The surface this nanobody covers lies near the end of the target's chain, where a helix lined with acidic side chains gives way to a loop rich in proline. Parts of two other helices border it, one offering a proline and an arginine, the other an exposed phenylalanine. The target is BetI from Roseibium, an HTH-type transcriptional regulator, and the sequence used may be only one domain of it. Every structure and every verdict below was computed by a structure prediction model and its interface score; nothing was measured in an assay.

Target, BetI: MPKIGMEAERRRSLISATVDAIHECGYCDITMAQIARRAGVSGGLVHHYFGSKDQLLAATMRHLLKDLGDGIRERLSAAETPRERISAIIKGNFGGGQFQPAVIAAWLAFYVQSRTTQSNARLLQIYSARLTSNLTYNLRHFLKQNDASRVAEGIASMIDGVWIRQALRGKKVNRDDAVAMVEDYVDAQISHLTSTPPSALEQDKRSK

Starting nanobody: EVQLVESGGGLVQAGGSLRLSCVASGIGAGLKLAAWYRQPPGNERDWVATIYRRTANYADSVKGRFTVSRDNAKNTLYLQMNSLEPEDTATYYCWDVRRYIWGQGTLVTVSS

Backbone model:
């Protein structure tokens, strides 16, 4: 009996329906009943899987964050140097479905709800901490710890700001320009702040 | 692949000048973020200067005496060294930061 496969498919359908509903109706106006109808399931089943509207949004965002993370990991597998790993992280944040209208709407709803919903705030904090940790780790090959941490925070901030501006300006998204802006910031900061000995840099290239 | 070749090293008297070159060759050889390092005899490599776009940054020990520049048409990075001192004696290396590759080095000896 492929019951387990059916449950996983039902969860995916509910998450997809939630993203679509947020896009069409706005988070404040959607109901669990509307989401159930979009997914072709009963309202009771939605409550069984998720419990509440806020819990469904959290599950939806975990799914979107997993997709984002998978895309970054795929790009990291091809990266051979610390600088290429930084590029993989940047490109992953602007890649995949990150600019699909429904995904944009879901992220914006998540940011707003994180101001008032502790579970969403914590999820965002975990994502943010992982992003800056990964960036700092790779920047340490070029920069002292304090500089690497500050530049990592700057990179993360620029990713968010560039993404929001591209997502909201009502024009065709230019992923190459978004990536190039952040890449330029990285290289300018490395150029300005370089203090790491060359032998450490050579060793990391070889370890991959 | 891209390769870096330094040249211009040699023996010079204290107070003299030298100009080092680093030529990048190979497919897509443009130098975007590049640096000069030096290794004094018996010592670790020390950072000298880094250049990105039109902005250069220098170690305090060489600031005002050394100037880094580049010619993008020739894929060449330059280090103009003025007012040389015996402590500037070292093998000088070009470093492509983005590609993680070194040149072979060029020896500069400054005599008193």
């Amino acid at each position: 009996m492929p019951k387990i496969g059916m449950e996983a498919e039902r969860r995916r359908s509910l998450i997809s329906a939630t993203v679509d509903a947020i896009h069409e109706c706005g988070y404040c106006d959607i109901t669990m009943a509307q989401i159930a109808r979009r997914a072709g399931v009963s309202g009771g089943l939605v409550h069984h899987y998720f419990g509440s509207k806020d819990q469904l949004l959290a599950a939806t965002m975990r799914h979107l964050l997993k997709d984002l993370g998978d895309g970054i990991r795929e790009r990291l597998s091809a990266a051979e140097t610390p600088r290429e790993r930084i590029s993989a992280i940047i490109k992953g944040n602007f890649g995949g479905g990150q600019f699909q209208p429904a995904v944009i709407a879901a992220w914006l709803a998540f940011y707003v709800q994180s101001r008032t919903t502790q579970s969403n705030a914590r999820l965002l904090q975990i994502y943010s901490a992982r992003l800056t940790s990964n960036l700092t780790y790779n920047l340490r090959h070029f920069l002292k710890q304090n500089d690497a941490s500050r530049v990592a925070e700057g990179i993360a901030s620029m990713i968010d700001g560039v993404w929001i501006r591209q997502a909201l300006r009502g024009k065709k998204v230019n992923r190459d320009d978004a990536v190039a802006m952040v890449e330029d910031y990285v290289d300018a900061q490395i150029s300005h702040l370089t203090s790491t000995p060359p032998s450490a840099l050579e060793q990391d290239k070889r370890s991959k | 692949e891209v390769q870096l070749v330094e040249s211009g090293g040699g023996l010079v008297q204290a107070g003299g000048s030298l100009r080092l070159s680093c030529v990048a060759s190979g497919i897509g050889a443009g130098l975007k973020l590049a640096a000069w390092y030096r290794q004094p005899p018996g010592n670790e490599r020390d950072w000298v200067a880094t250049i990105y776009r039109r902005t250069a940054n220098y170690a305090d020990s060489v600031k005002g005496r050394f100037t880094v520049s580049r010619d993008n048409a020739k894929n060449t990075l330059y280090l103009q060294m003025n007012s040389l001192e015996p402590e500037d004696t070292a093998t000088y290396y070009c470093w492509d930061v983005r590609r993680y590759i070194w040149g072979q080095g060029t020896l500069v000896t400054v005599s008193s």

Residues are numbered sequentially along each chain, not by an antibody scheme. In the starting model, the binder's L33 in CDR1 sat against the target's D187, I190 and S191. From CDR2, T50 touched S191, Y52 hydrogen-bonded to D184 and lay along D187 and A188, and R53 formed a salt bridge with D184. In CDR3, W95 met L201, V97 met F142, R98 paired with E183 and D187 while crowding the like-charged R83, and Y100 rested on T81, P82 and F142. Framework residue Y37 touched P198. This was the first working design.

The first variant carried two replacements, L to F at position 33 and N to G at position 57. L33 filled a spot beside D187, I190 and S191, while N57, in CDR2, only grazed S191. Predicted binding was much weaker, and the working design stayed as it was. The model no longer placed the binder with confidence, so there were no new contacts to read. One plausible reason is that the larger, rigid ring of F did not fit where L had, but the loss of N57's polar side chain came along with it and the two cannot be separated.

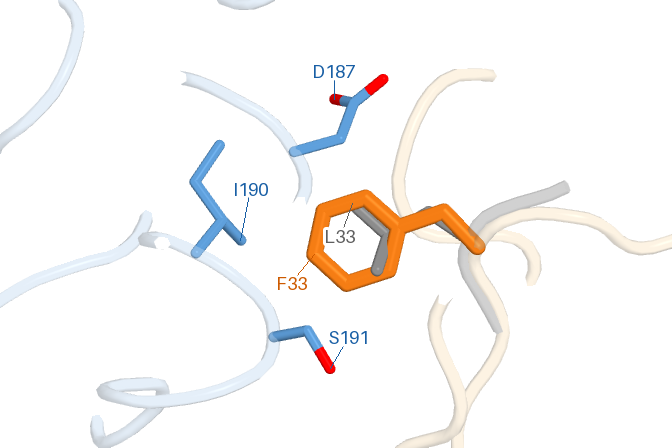
L to F at position 33 beside the target's D187, I190 and S191, laid onto the earlier design's pose, with the old side chain gray, the new one orange and the target's residues blue. Each close-up shows one of several predicted models, with close polar atoms joined by dashes; the description keeps to bonds found in a majority of the models.

Next came two neighbors in CDR3: R to N at position 99 and Y to L at position 100. R99 had no steady contact with the target, whereas Y100 lay against T81, P82 and F142. The variant was predicted to bind worse and was set aside. Its placement was too uncertain to interpret. L is greasy but lacks the aromatic ring and hydroxyl of Y, which may have mattered against the proline and phenylalanine.

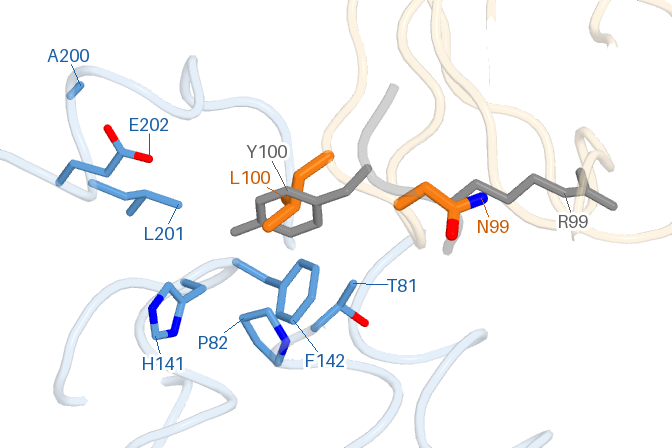
R to N at position 99 and Y to L at position 100, with the target's T81, P82, H141, F142, A200, L201 and E202.

Another pair joined CDR1 and CDR3: L to Y at position 33 and Y to I at position 100. The old residues were the same L33 against D187, I190 and S191, and the same Y100 against T81, P82 and F142. This was a much poorer predicted binder, and the working design was kept. Again the model gave no trustworthy pose. The likely trouble is a bulkier, more polar side chain at 33, the loss of an aromatic one at 100, or both.

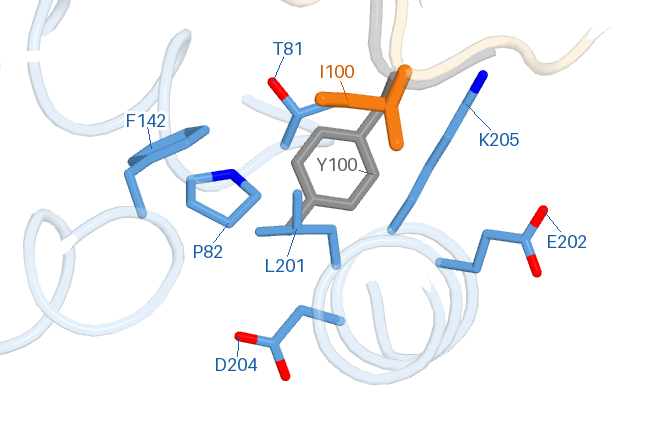
Y to I at position 100, laid onto the earlier design's pose, with the target's T81, P82, F142, L201, E202, D204 and K205.

The variant after that changed V to L at position 97 and R to Y at position 98. V97 touched F142. R98 had salt bridges to E183 and D187, but also sat close to R83, a positive charge facing a positive charge. By the model, the variant was more likely to bind, and it became the working design. L97 still lay on F142, while Y98 rested on R83 and its backbone hydrogen-bonded to T81. Elsewhere Y37 reached P197 and W95 reached P198. Removing the repulsion from R83 may have outweighed the lost salt bridges, though the larger side chain at 97 could share the credit.

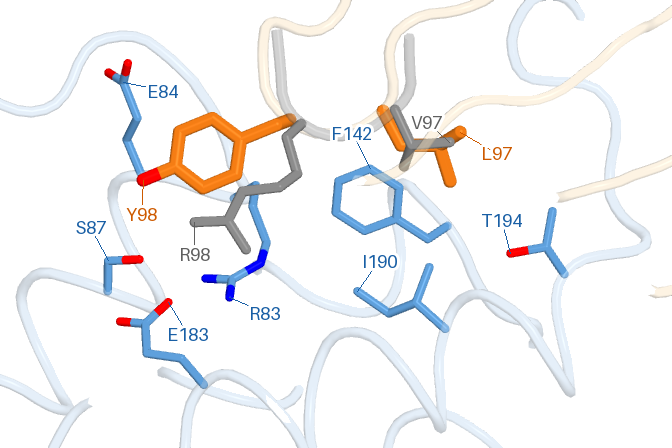
V to L at position 97 and R to Y at position 98, with the target's R83, E84, S87, F142, E183, I190 and T194.

From this new base, R became G at position 53 and Y became F at position 98. R53 held its salt bridge with D184; Y98 lay on R83, with its backbone bonded to T81. The combination was computed to be unfavorable, so neither replacement was carried forward. G53 touched nothing steadily, F98 kept the contacts listed for Y98, and W47 in the framework lost its contact with S195. The missing salt bridge is the simplest explanation, but the hydroxyl lost at 98 was not tested separately.

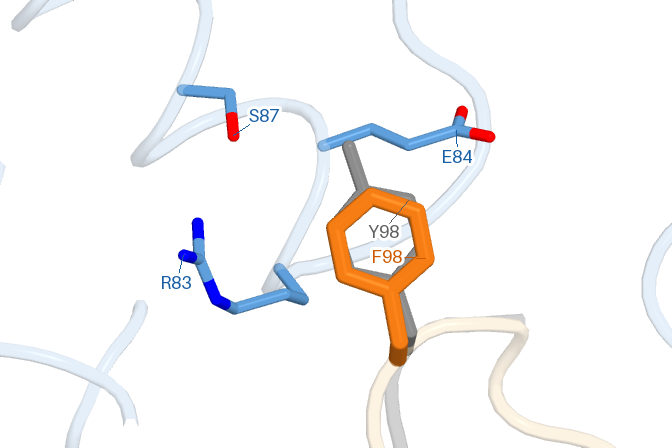
Y to F at position 98, with the target's R83, E84 and S87.

The following variant paired T to S at position 50 with Y to L at position 100. T50 touched S191, and Y100 now covered T81, P82, H141 and F142. Predicted binding was far weaker, and the working design did not change. The binder's position could not be modelled reliably. T to S removes just one methyl group, so the loss of the aromatic ring at 100 looks the more probable cause, without being proven.

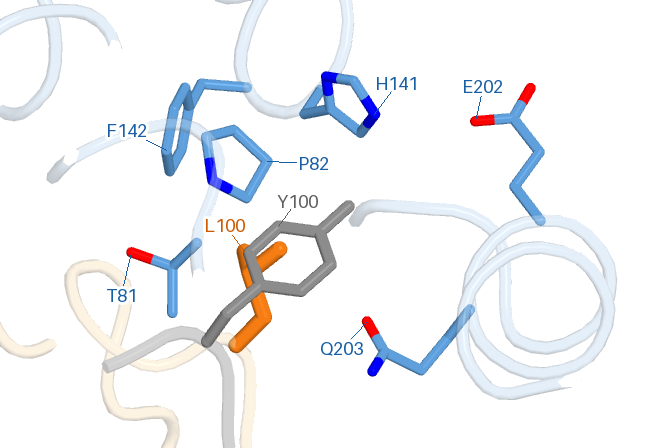
Y to L at position 100, with the target's T81, P82, H141, F142, E202 and Q203.

A single replacement followed in CDR1, G to N at position 30, where G30 made no steady contact with the target. The variant was predicted to bind about as well as the working design, which was therefore retained. N30 touched nothing either, which fits a position facing away from the interface.

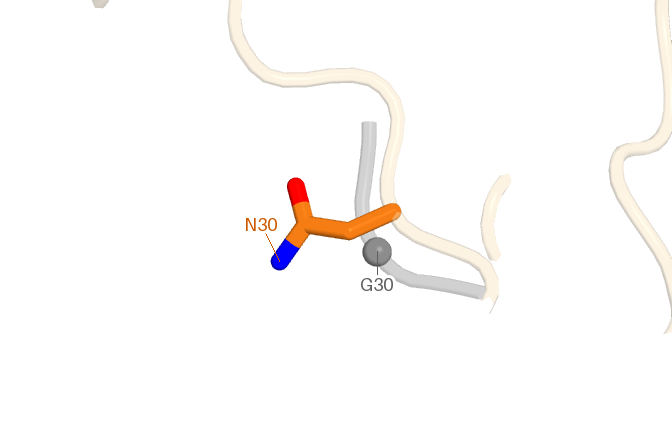
G to N at position 30, with no target residue close enough to be drawn.

In CDR2, A was replaced by G at position 56, another residue without steady target contact. The variant was computed to be favorable and became the working design. G56 itself still touched nothing, but its neighbor N57 now lay against S191 and hydrogen-bonded to it. Glycine is the more flexible residue, and that may have let the loop bring N57 closer.

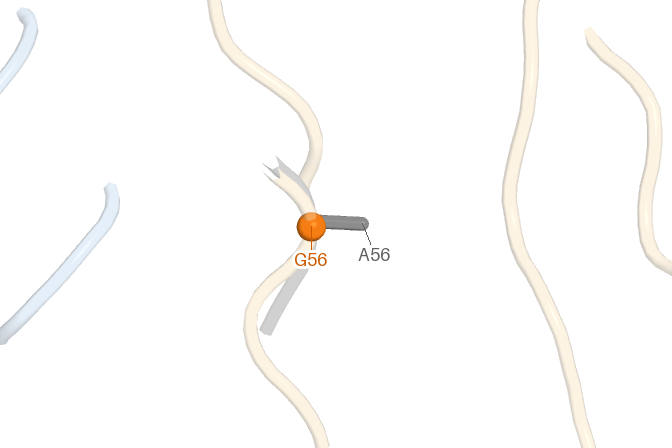
A to G at position 56, with no target residue close enough to be drawn.

Two tyrosines were then exchanged together: Y to H at position 52 and Y to D at position 98. Y52 hydrogen-bonded to D184 and lay along D184, D187 and A188. Y98 hydrogen-bonded to R83 and D187, touched both, and kept its backbone bond to T81. The variant was much less likely to bind, by the model, and was dropped. No reliable pose remained. D98 would have put a negative charge near acidic D187, a probable penalty, but the change at 52 may have hurt as well.

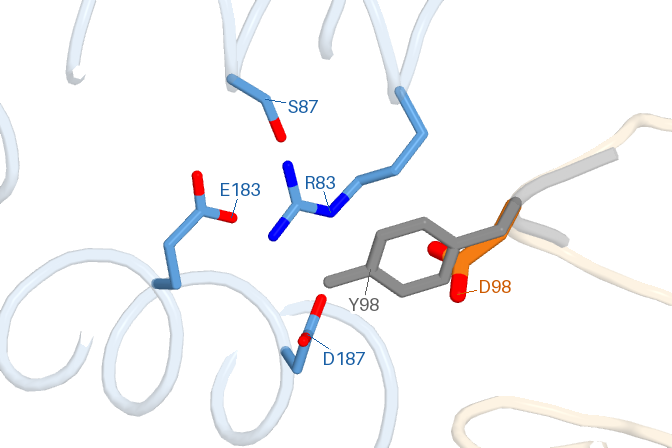
Y to D at position 98, laid onto the earlier design's pose, with the target's R83, S87, E183 and D187.

G to N at position 30 was tried again, now with G56 in place. G30 still had no steady contact. Predicted binding was again about the same, and G30 stayed. N30 found no partner on the target, consistent with the earlier attempt.

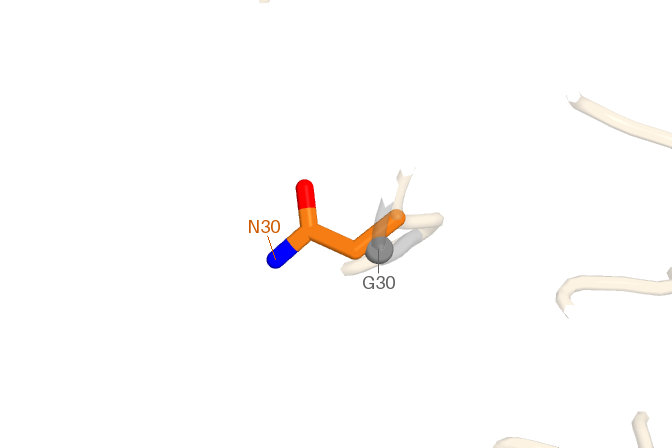
G to N at position 30 in the design carrying G56, with no target residue close enough to be drawn.

Next, T became Q at position 50 and L became W at position 97. T50 touched S191, and L97 touched F142. The result was a poorer predicted binder, and the working design stood. Yet the new side chains made more contacts: Q50 hydrogen-bonded to the backbone of S191, W97 spread over F142, T194 and P198, and Y100 bonded to the backbone of H141. Against that, W47 lost T194 and N57 lost its packing against S191. Perhaps the two larger side chains displaced their neighbors, though the contacts alone do not settle it.

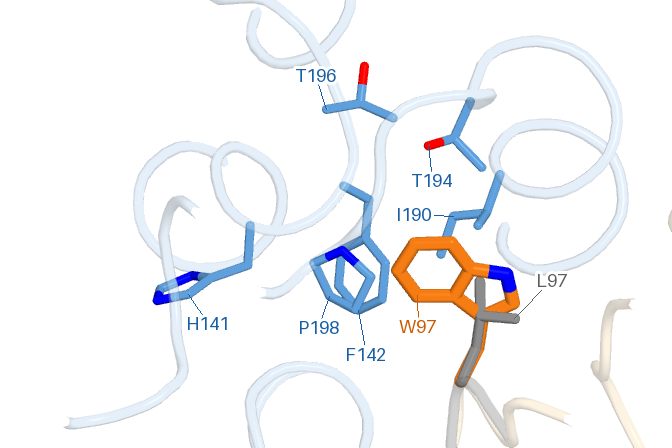
L to W at position 97, with the target's H141, F142, I190, T194, T196 and P198.

Position 97 changed again, L to K, together with Y to L at position 100. L97 lay on F142, while Y100 touched T81, P82, F142 and P198 and both touched and hydrogen-bonded to H141. Predicted binding was far weaker, and both replacements were discarded. The model could not settle on a pose. A charged K is poorly suited to the greasy face of F142, and L at 100 gave up an aromatic ring and a hydrogen bond; either could be responsible.

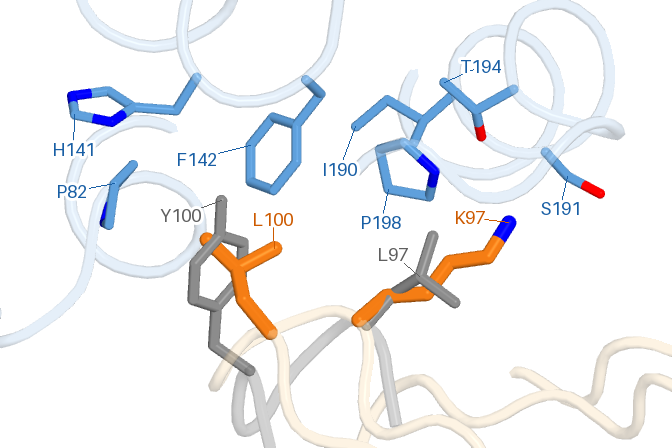
L to K at position 97 and Y to L at position 100, with the target's P82, H141, F142, I190, S191, T194 and P198.

Y to G at position 52 was tested alone. Y52 had its hydrogen bond to D184 and its contacts with D184, D187 and A188. The variant was predicted to bind much worse, and Y52 was kept. G52 merely brushed S191, and N57 exchanged its contacts with S191 for a hydrogen bond to the backbone of H192. With no other replacement present, the loss can be assigned to this one, most likely because glycine has no side chain to offer the acidic helix.

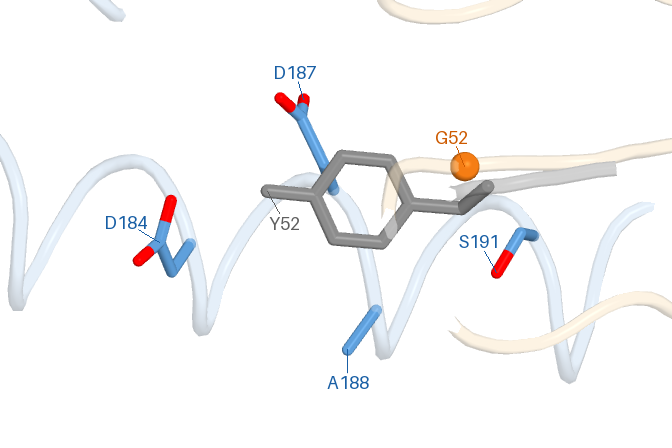
Y to G at position 52, with the target's D184, D187, A188 and S191.

The variant that came next joined G to N at position 30 with L to F at position 97. G30 had no steady contact, and L97 lay on F142. Predicted binding was stronger, and both replacements entered the working design. F97 reached I190 and T194 as well as F142, and Y100 gained contact with S199, including a hydrogen bond to its backbone. N30 still touched nothing and had made no difference alone on the same base, so the aromatic ring at 97 is the likelier source of the gain.

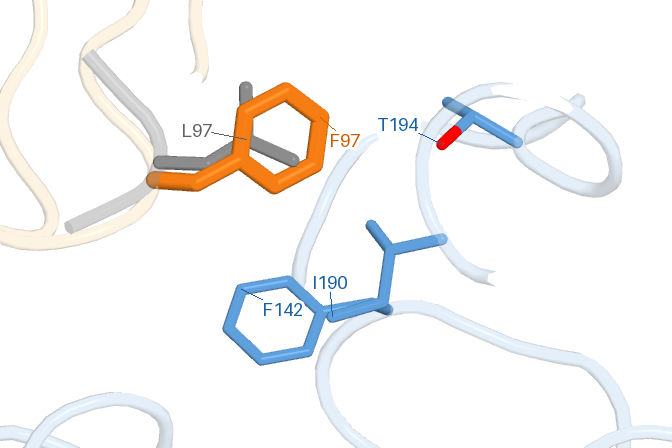
L to F at position 97, with the target's F142, I190 and T194.

F to L at position 97 was then combined with R to Y at position 99. F97 touched F142, I190 and T194; R99 made only slight contact with T81. This variant was computed to be strongly unfavorable, and the working design was unchanged. L97 kept F142 alone, and Y99 made only light contact with T81, E84 and K205. Y98 lost its hydrogen bonds to R83 and D187 and shifted onto E84. A bulky Y99 may have pushed Y98 aside, but the smaller side chain at 97 is an equally open explanation.

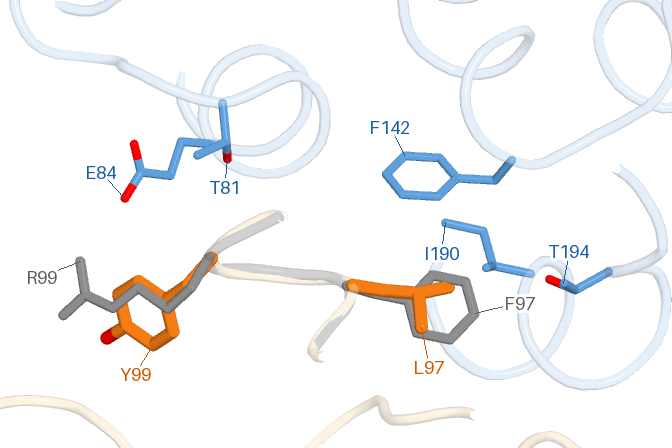
F to L at position 97 and R to Y at position 99, with the target's T81, E84, F142, I190 and T194.

The overall best was therefore the design carrying N30, G56, F97 and Y98, predicted to bind far better than the starting nanobody.

Best design: EVQLVESGGGLVQAGGSLRLSCVASGIGANLKLAAWYRQPPGNERDWVATIYRRTGNYADSVKGRFTVSRDNAKNTLYLQMNSLEPEDTATYYCWDFYRYIWGQGTLVTVSS

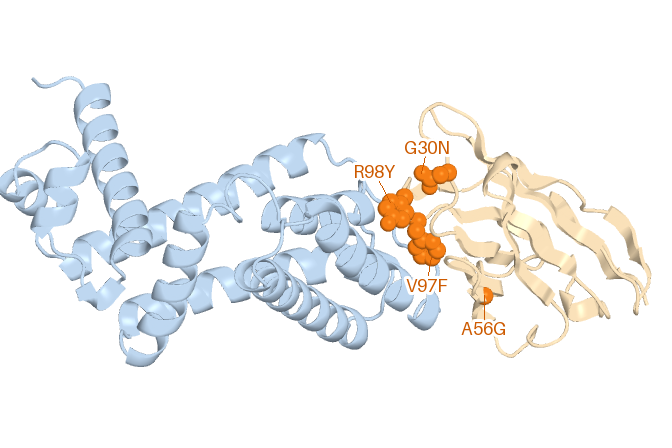
The whole complex, target pale blue and binder pale orange, with the side chains that differ from the start as orange spheres.

What this target wanted, by these predictions, was a binder that met its acidic helix with polar groups and its phenylalanine and proline-rich loop with aromatic ones. Y52 had the clearest support, since removing its side chain alone was heavily penalized. R53 supplied a positive charge to D184, and losing it coincided with weaker predicted binding, though F98 was present too. At position 98, Y was favored over R in a paired change; F and D did worse, also in company, so a tyrosine that can bond to both R83 and D187 is the sensible choice.

Position 97 called for a greasy side chain against F142, and F looked best. Bigger was not simply better, as W fared worse alongside Q50, and K appeared only in a failed pair. At position 100, Y is best kept: L and I never accompanied a gain, although each was always tested with another replacement. L33 and T50 deserve the same caution, because F or Y at 33 and S or Q at 50 appeared only in weaker pairs. G56 was favored on its own, apparently by helping N57 reach S191, while position 30 seemed indifferent. The predictions favor keeping aromatic side chains over F142 and the prolines, keeping negative charge away from the acidic helix, and not judging a replacement by its number of contacts alone.